# Varying a nanobody against a hemin receptor

The target was a protein from Rhodospirillales described as a hemin receptor, and the sequence used may be just one domain of it. Its modelled binding site combined a largely hydrophobic group of helices with neighbouring loops that carried acidic residues.

Target sequence: MDQSDAYDDELPAGIGPHEGRELELMLAGEKPLAMFNDDLPEGMEPPEIAFDPYMAEGRFAKGEVVMPAPGFKNERLRYYFYALPGEEWRTARMIEILRGLIEQHLPTTPELETETGRLLGYDDADIQVFLDRFFRPEK

Starting nanobody: EVQLVESGGGLVQPGGSLTLSCAASGFTISSANSAWYRQAPGKKRELVAFIGTDGSTYYMDSVKGRFTISRDNAKNSVYLQMNSLRAEDTAVYYCAAEAPFSIPKSWGQGTLVTVSS

All structures and outcomes here were computed, and none was confirmed by experiment. Residues are numbered sequentially along each chain, without an antibody numbering scheme.

In the starting model, the binder's CDR1 loop lay against target F134, while CDR3 stretched across the helices from target L98 to F130. The framework met the target's loops at D39, P41, G71 and F72. Each candidate added one mutation to the running best and was compared with it.

## The CDR1 edge and the CDR2 loop

The first candidate changed S to N at position 31, in CDR1, and predicted affinity stayed about the same. Serine had rested on target F134, whereas asparagine, in a shifted pose, lay against target R133 and hydrogen-bonded to its backbone. Binder T28 lost its own bond to that backbone, so gain and loss may have cancelled.

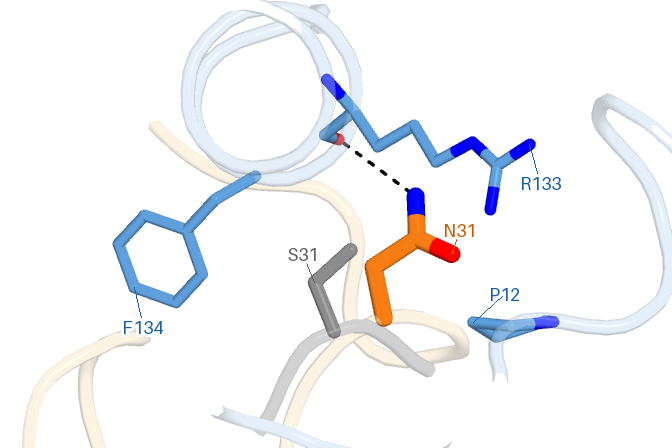
S to N at position 31, with the old side chain in gray, the new one in orange, and target P12, R133 and F134 in blue. Throughout, dashed lines are the polar contacts of just the one model drawn; a bond that most other predictions lack is treated as absent in the text.

Mutating S to I at position 56, in CDR2, also left predicted affinity essentially unchanged. Neither side chain kept a steady contact with the target, although the pose moved and binder R45 came against target F72.

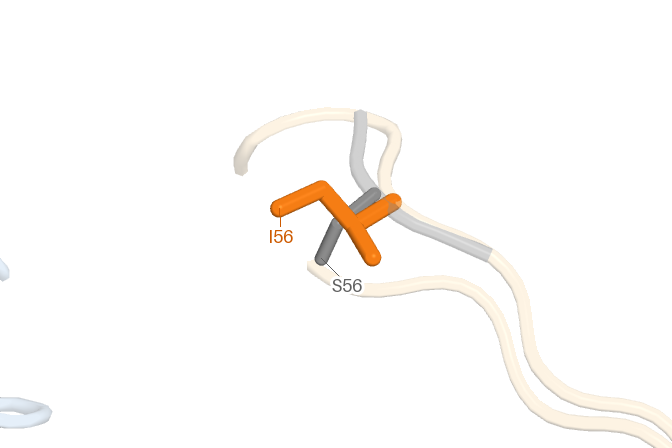
S to I at position 56, with no target residue near enough to draw.

With D to F at position 54, also in CDR2, predicted affinity fell sharply. The aspartate had no lasting partner on the target, and the mutant complex could not be modelled with confidence, so the contacts did not explain the loss.

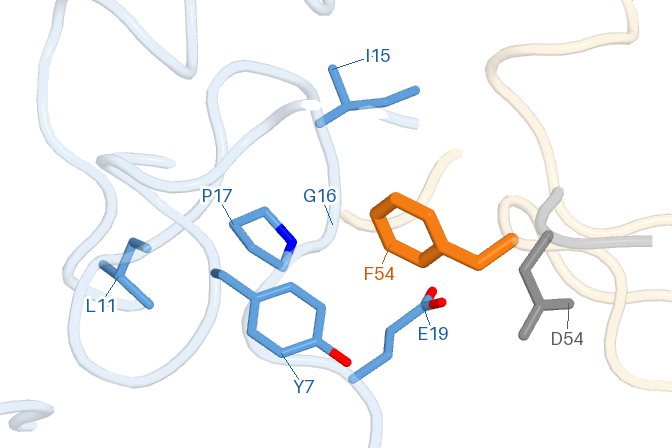
D to F at position 54, shown with target Y7, L11, I15 and E19.

## The helical face and its surroundings

Predicted affinity fell when CDR3 was changed from P to I at position 100. Proline had sat against target F130, and no reliable pose emerged for isoleucine. Because proline restricts the backbone, it may have helped to shape the loop. The starting design remained the running best.

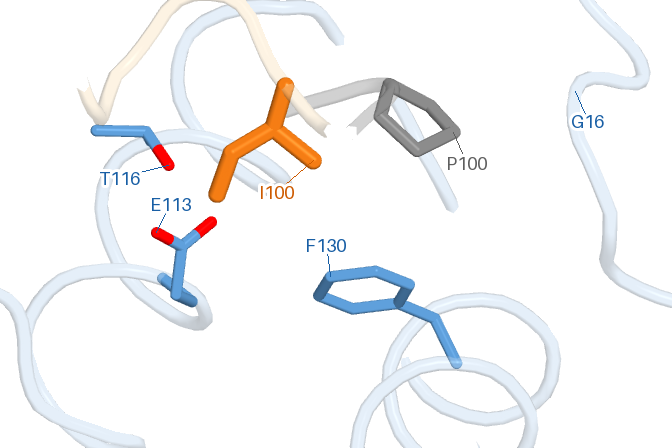
P to I at position 100, laid onto the earlier design's pose beside target G16, E113, T116 and F130.

Back in CDR1, S to A at position 31 raised predicted affinity, and this candidate became the running best. Serine had touched target F134, while alanine lay against both R133 and F134. The pose also shifted: binder Q39 reached target F72 and E75, and binder R45 traded its backbone bond with target G71 for one with E75. Since asparagine had brought no benefit, a small nonpolar group may have suited this edge, though the framework's new contacts could also have contributed.

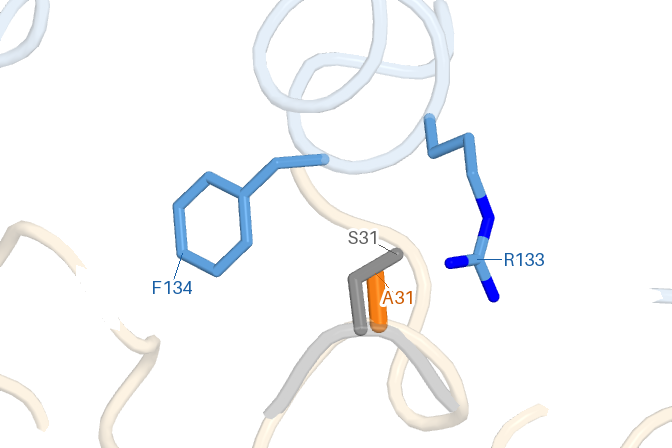
S to A at position 31, beside target R133 and F134.

The next candidate carried P to V at position 104, in CDR3, and predicted affinity rose greatly. In the running best, this proline no longer held a steady contact, but valine settled against target L101 and I102. Its branched hydrocarbon side chain plausibly matched that aliphatic stretch of helix. Elsewhere, binder P100 moved from target F130 to E113 and L131, and binder W107 gained a hydrogen bond to the backbone of target P70. V104 was carried forward alongside A31.

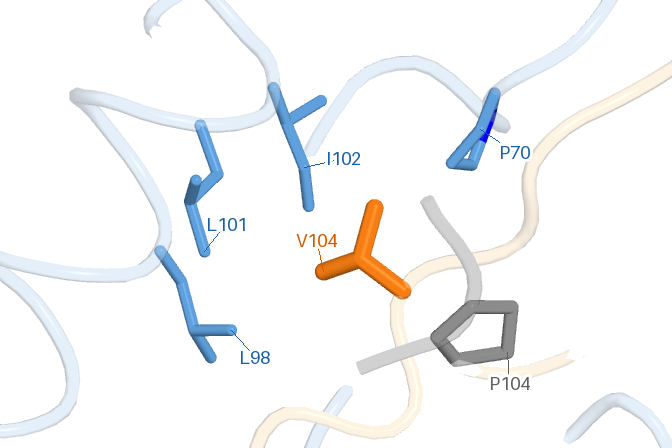
P to V at position 104, with target P70, L98, L101 and I102.

Changing G to S at position 52, in CDR2, made little difference to predicted affinity. Neither residue engaged the target steadily. Binder R45 gained a salt bridge with target D39 and binder F101 reached target L120, but without evident benefit, and the mutation was not kept.

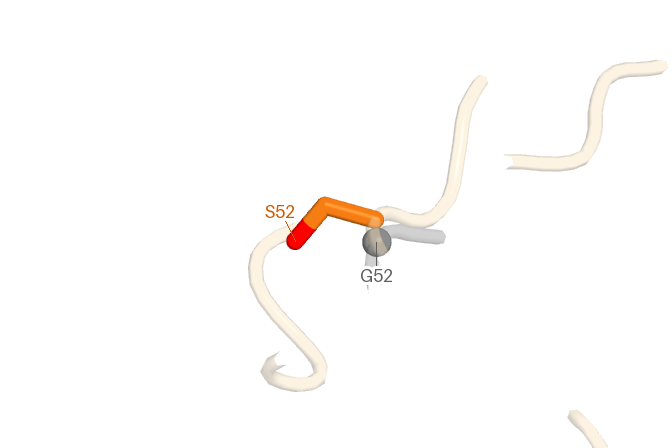
G to S at position 52, with no target residue within drawing range.

A to G at position 99, in CDR3, lowered predicted affinity. Alanine had only grazed target T108, E113 and F134, and glycine grazed F134 alone. The neighbours changed more: binder P100 slipped from target E113 and L131 back to F130, and binder F101 lost its backbone hydrogen bond to target E113. Glycine's flexibility may have loosened this part of the loop.

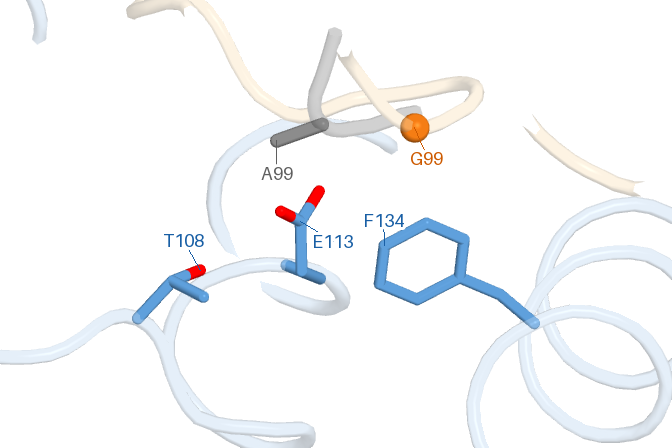
A to G at position 99, near target T108, E113 and F134.

After the mutation of F to P at position 27, in CDR1, predicted affinity fell. Both residues touched target F134, but the adjacent binder T28 lost its backbone-to-backbone hydrogen bond with that residue. Proline probably distorted the local backbone, which shows how a mutation can keep its own contact while costing a neighbour one.

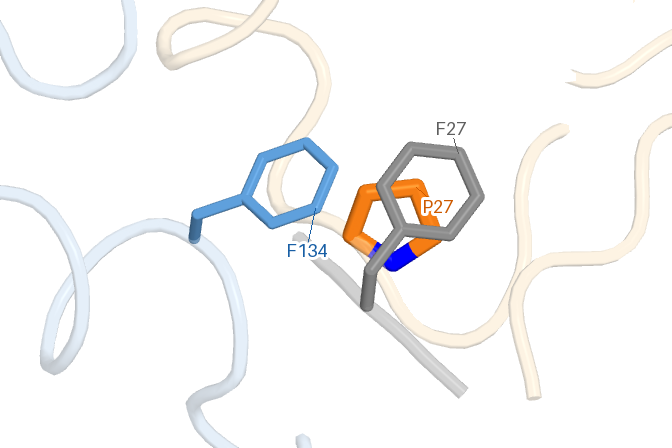
F to P at position 27, next to target F134.

## The helical pocket and the start of CDR3

Substituting F to K at position 101 sent predicted affinity steeply down. Phenylalanine had nestled among target E113, T116, G117, Y122, I127, F130 and L131, with its backbone hydrogen-bonded to E113. In a shifted pose, lysine kept only Y122, I127 and F130. A flexible, charged chain was probably a poor replacement for a flat ring in this mostly hydrophobic pocket.

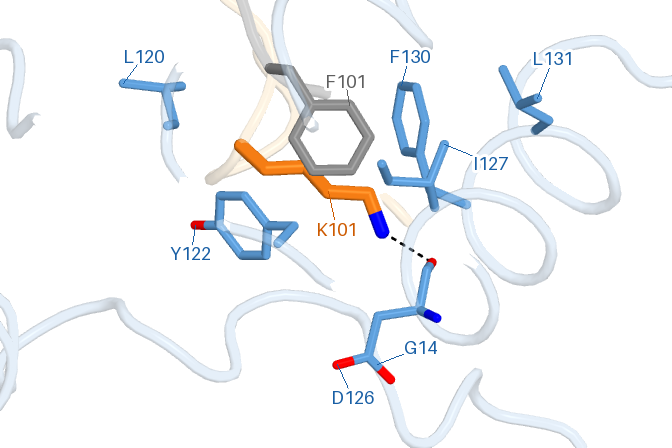
F to K at position 101, among target L120, Y122, I127, F130 and L131.

For F to Y at position 101, the fall in predicted affinity was also large. Tyrosine retained only target Y122 and F130, the pose moved, and binder P100 lost its contacts with target E113, L131 and F134. Tyrosine adds just a hydroxyl, so together with lysine it suggested a pocket with little tolerance for a polar tip.

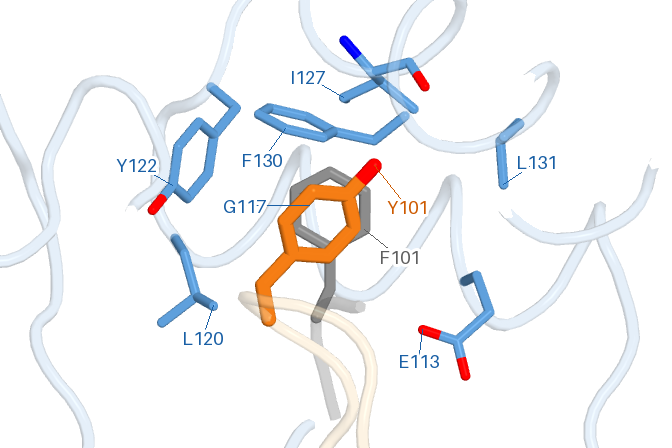
F to Y at position 101, among target E113, G117, Y122, I127 and F130.

Predicted affinity dropped heavily with E to F at position 98. Glutamate had merely brushed target F134, and phenylalanine found no steady partner as the pose shifted. These sparse contacts did not account for so large an effect.

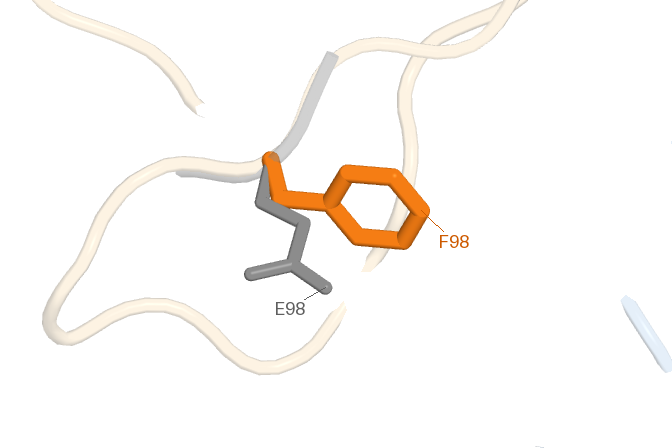
E to F at position 98, with no target residue close enough to appear.

The candidate with A to K at position 99 showed a large fall in predicted affinity. Lysine leaned on target T108, replacing alanine's glancing contacts with T108, E113 and F134, and binder R45 gained a salt bridge with target D39. No obvious defect appeared in those contacts. Taken with glycine, however, the result suggested that this position suited a side chain that was present but small.

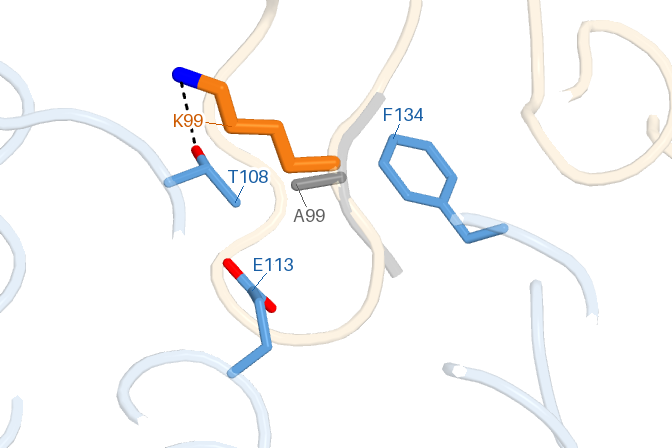
A to K at position 99, near target T108, E113 and F134.

## The CDR2 flank

Mutating D to L at position 54 reduced predicted affinity. Where aspartate had made no stable contact, leucine touched target D9, while the pose shifted and binder P100 lost target L131. Both leucine and phenylalanine had now fared worse here, perhaps because this part of CDR2 was better served by a polar residue.

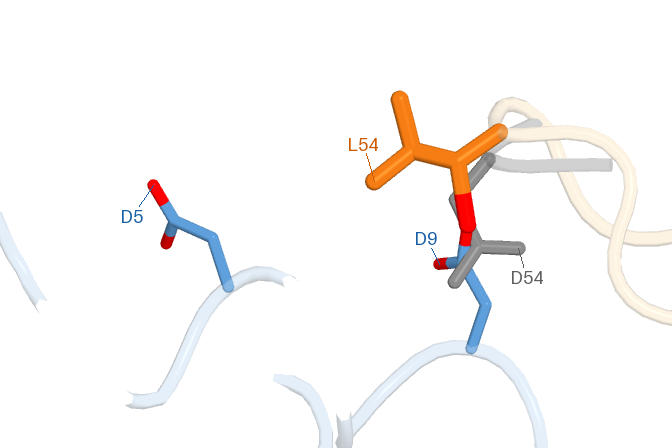
D to L at position 54, with target D5 and D9.

Predicted affinity held roughly level after Y to T at position 58. Tyrosine had lain against target P41 and hydrogen-bonded to the backbone of target E42. Threonine kept only the P41 contact, which implied that the ring and its bond contributed little. The running best retained tyrosine.

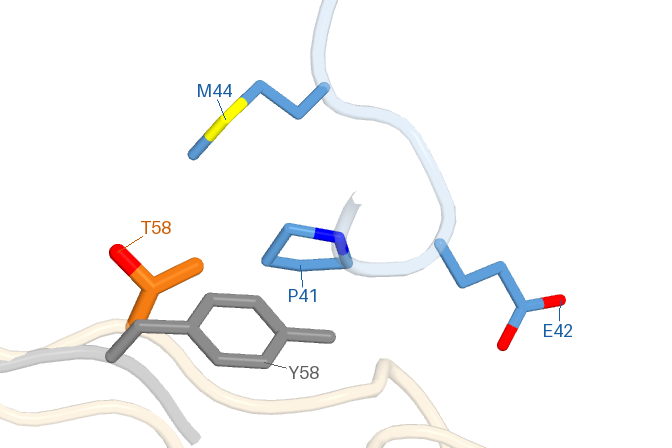
Y to T at position 58, beside target P41, E42 and M44.

## The middle of CDR3

With I to G at position 103, predicted affinity rose, and the mutation joined the running best. Isoleucine had touched target M35, whereas glycine had no steady contact, but the backbone of binder S102 gained a hydrogen bond to target T116. Removing bulk or freeing the backbone may have let the loop sit better against the helix. Glycine thus had opposite effects at positions 99 and 103 of the same loop.

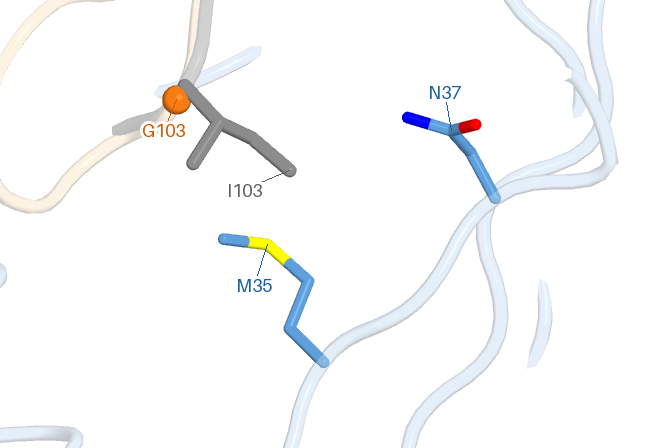
I to G at position 103, with target M35 and N37.

P to V at position 100 brought a fall in predicted affinity. Proline had fitted against target E113, L131 and F134. Valine made a backbone hydrogen bond to E113 and touched F130 and F134, but lost L131. As with isoleucine earlier, a branched side chain apparently could not replace the shape or rigidity of the proline ring.

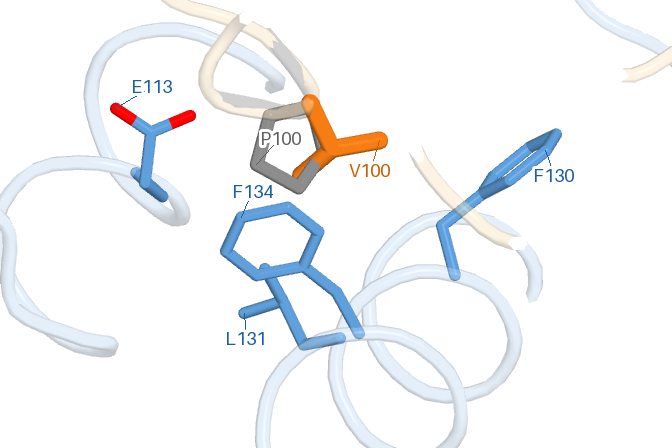
P to V at position 100, with target E113, F130, L131 and F134.

## The whole interface

The best design overall combined S to A at position 31, P to V at position 104 and I to G at position 103. Its predicted affinity was far above that of the start, and its interface was modelled with confidence.

Final nanobody: EVQLVESGGGLVQPGGSLTLSCAASGFTISAANSAWYRQAPGKKRELVAFIGTDGSTYYMDSVKGRFTISRDNAKNSVYLQMNSLRAEDTAVYYCAAEAPFSGVKSWGQGTLVTVSS

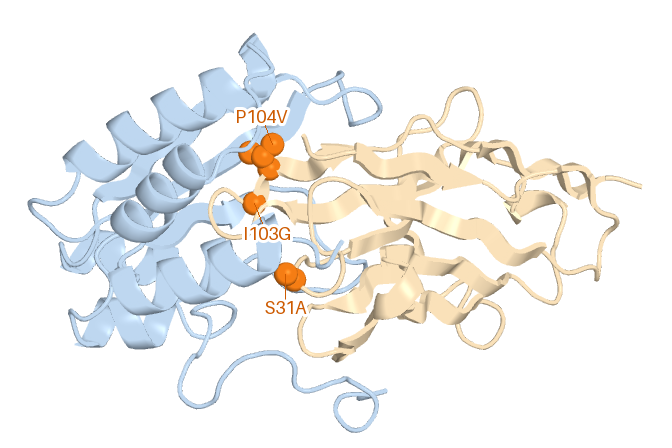
The final complex, with the target in pale blue, the binder in pale orange and the side chains that differ from the start as orange spheres.

The predictions favored a binder whose CDR3 placed phenylalanine at 101 in the pocket around target Y122, I127 and F130, and valine at 104 against target L101 and I102. Around these anchors they preferred alanine at 99, proline at 100 and glycine at 103, with the loop's backbone bonded to target E113 and T116. In CDR1, they favored phenylalanine at 27 and a small nonpolar residue at 31, with binder T28 bonded to the backbone of target F134. Binder Y37 and K105 supplied polar contacts to target D39, though neither was varied.

The changes tried at binder positions 52, 56 and 58 mattered little. The predictions argued against a charged or hydroxyl-bearing side chain at 101, glycine or lysine at 99, branched replacements at 100, proline at 27, and hydrophobic substitutes for the acidic residues at 54 and 98, even though those acids scarcely met the target.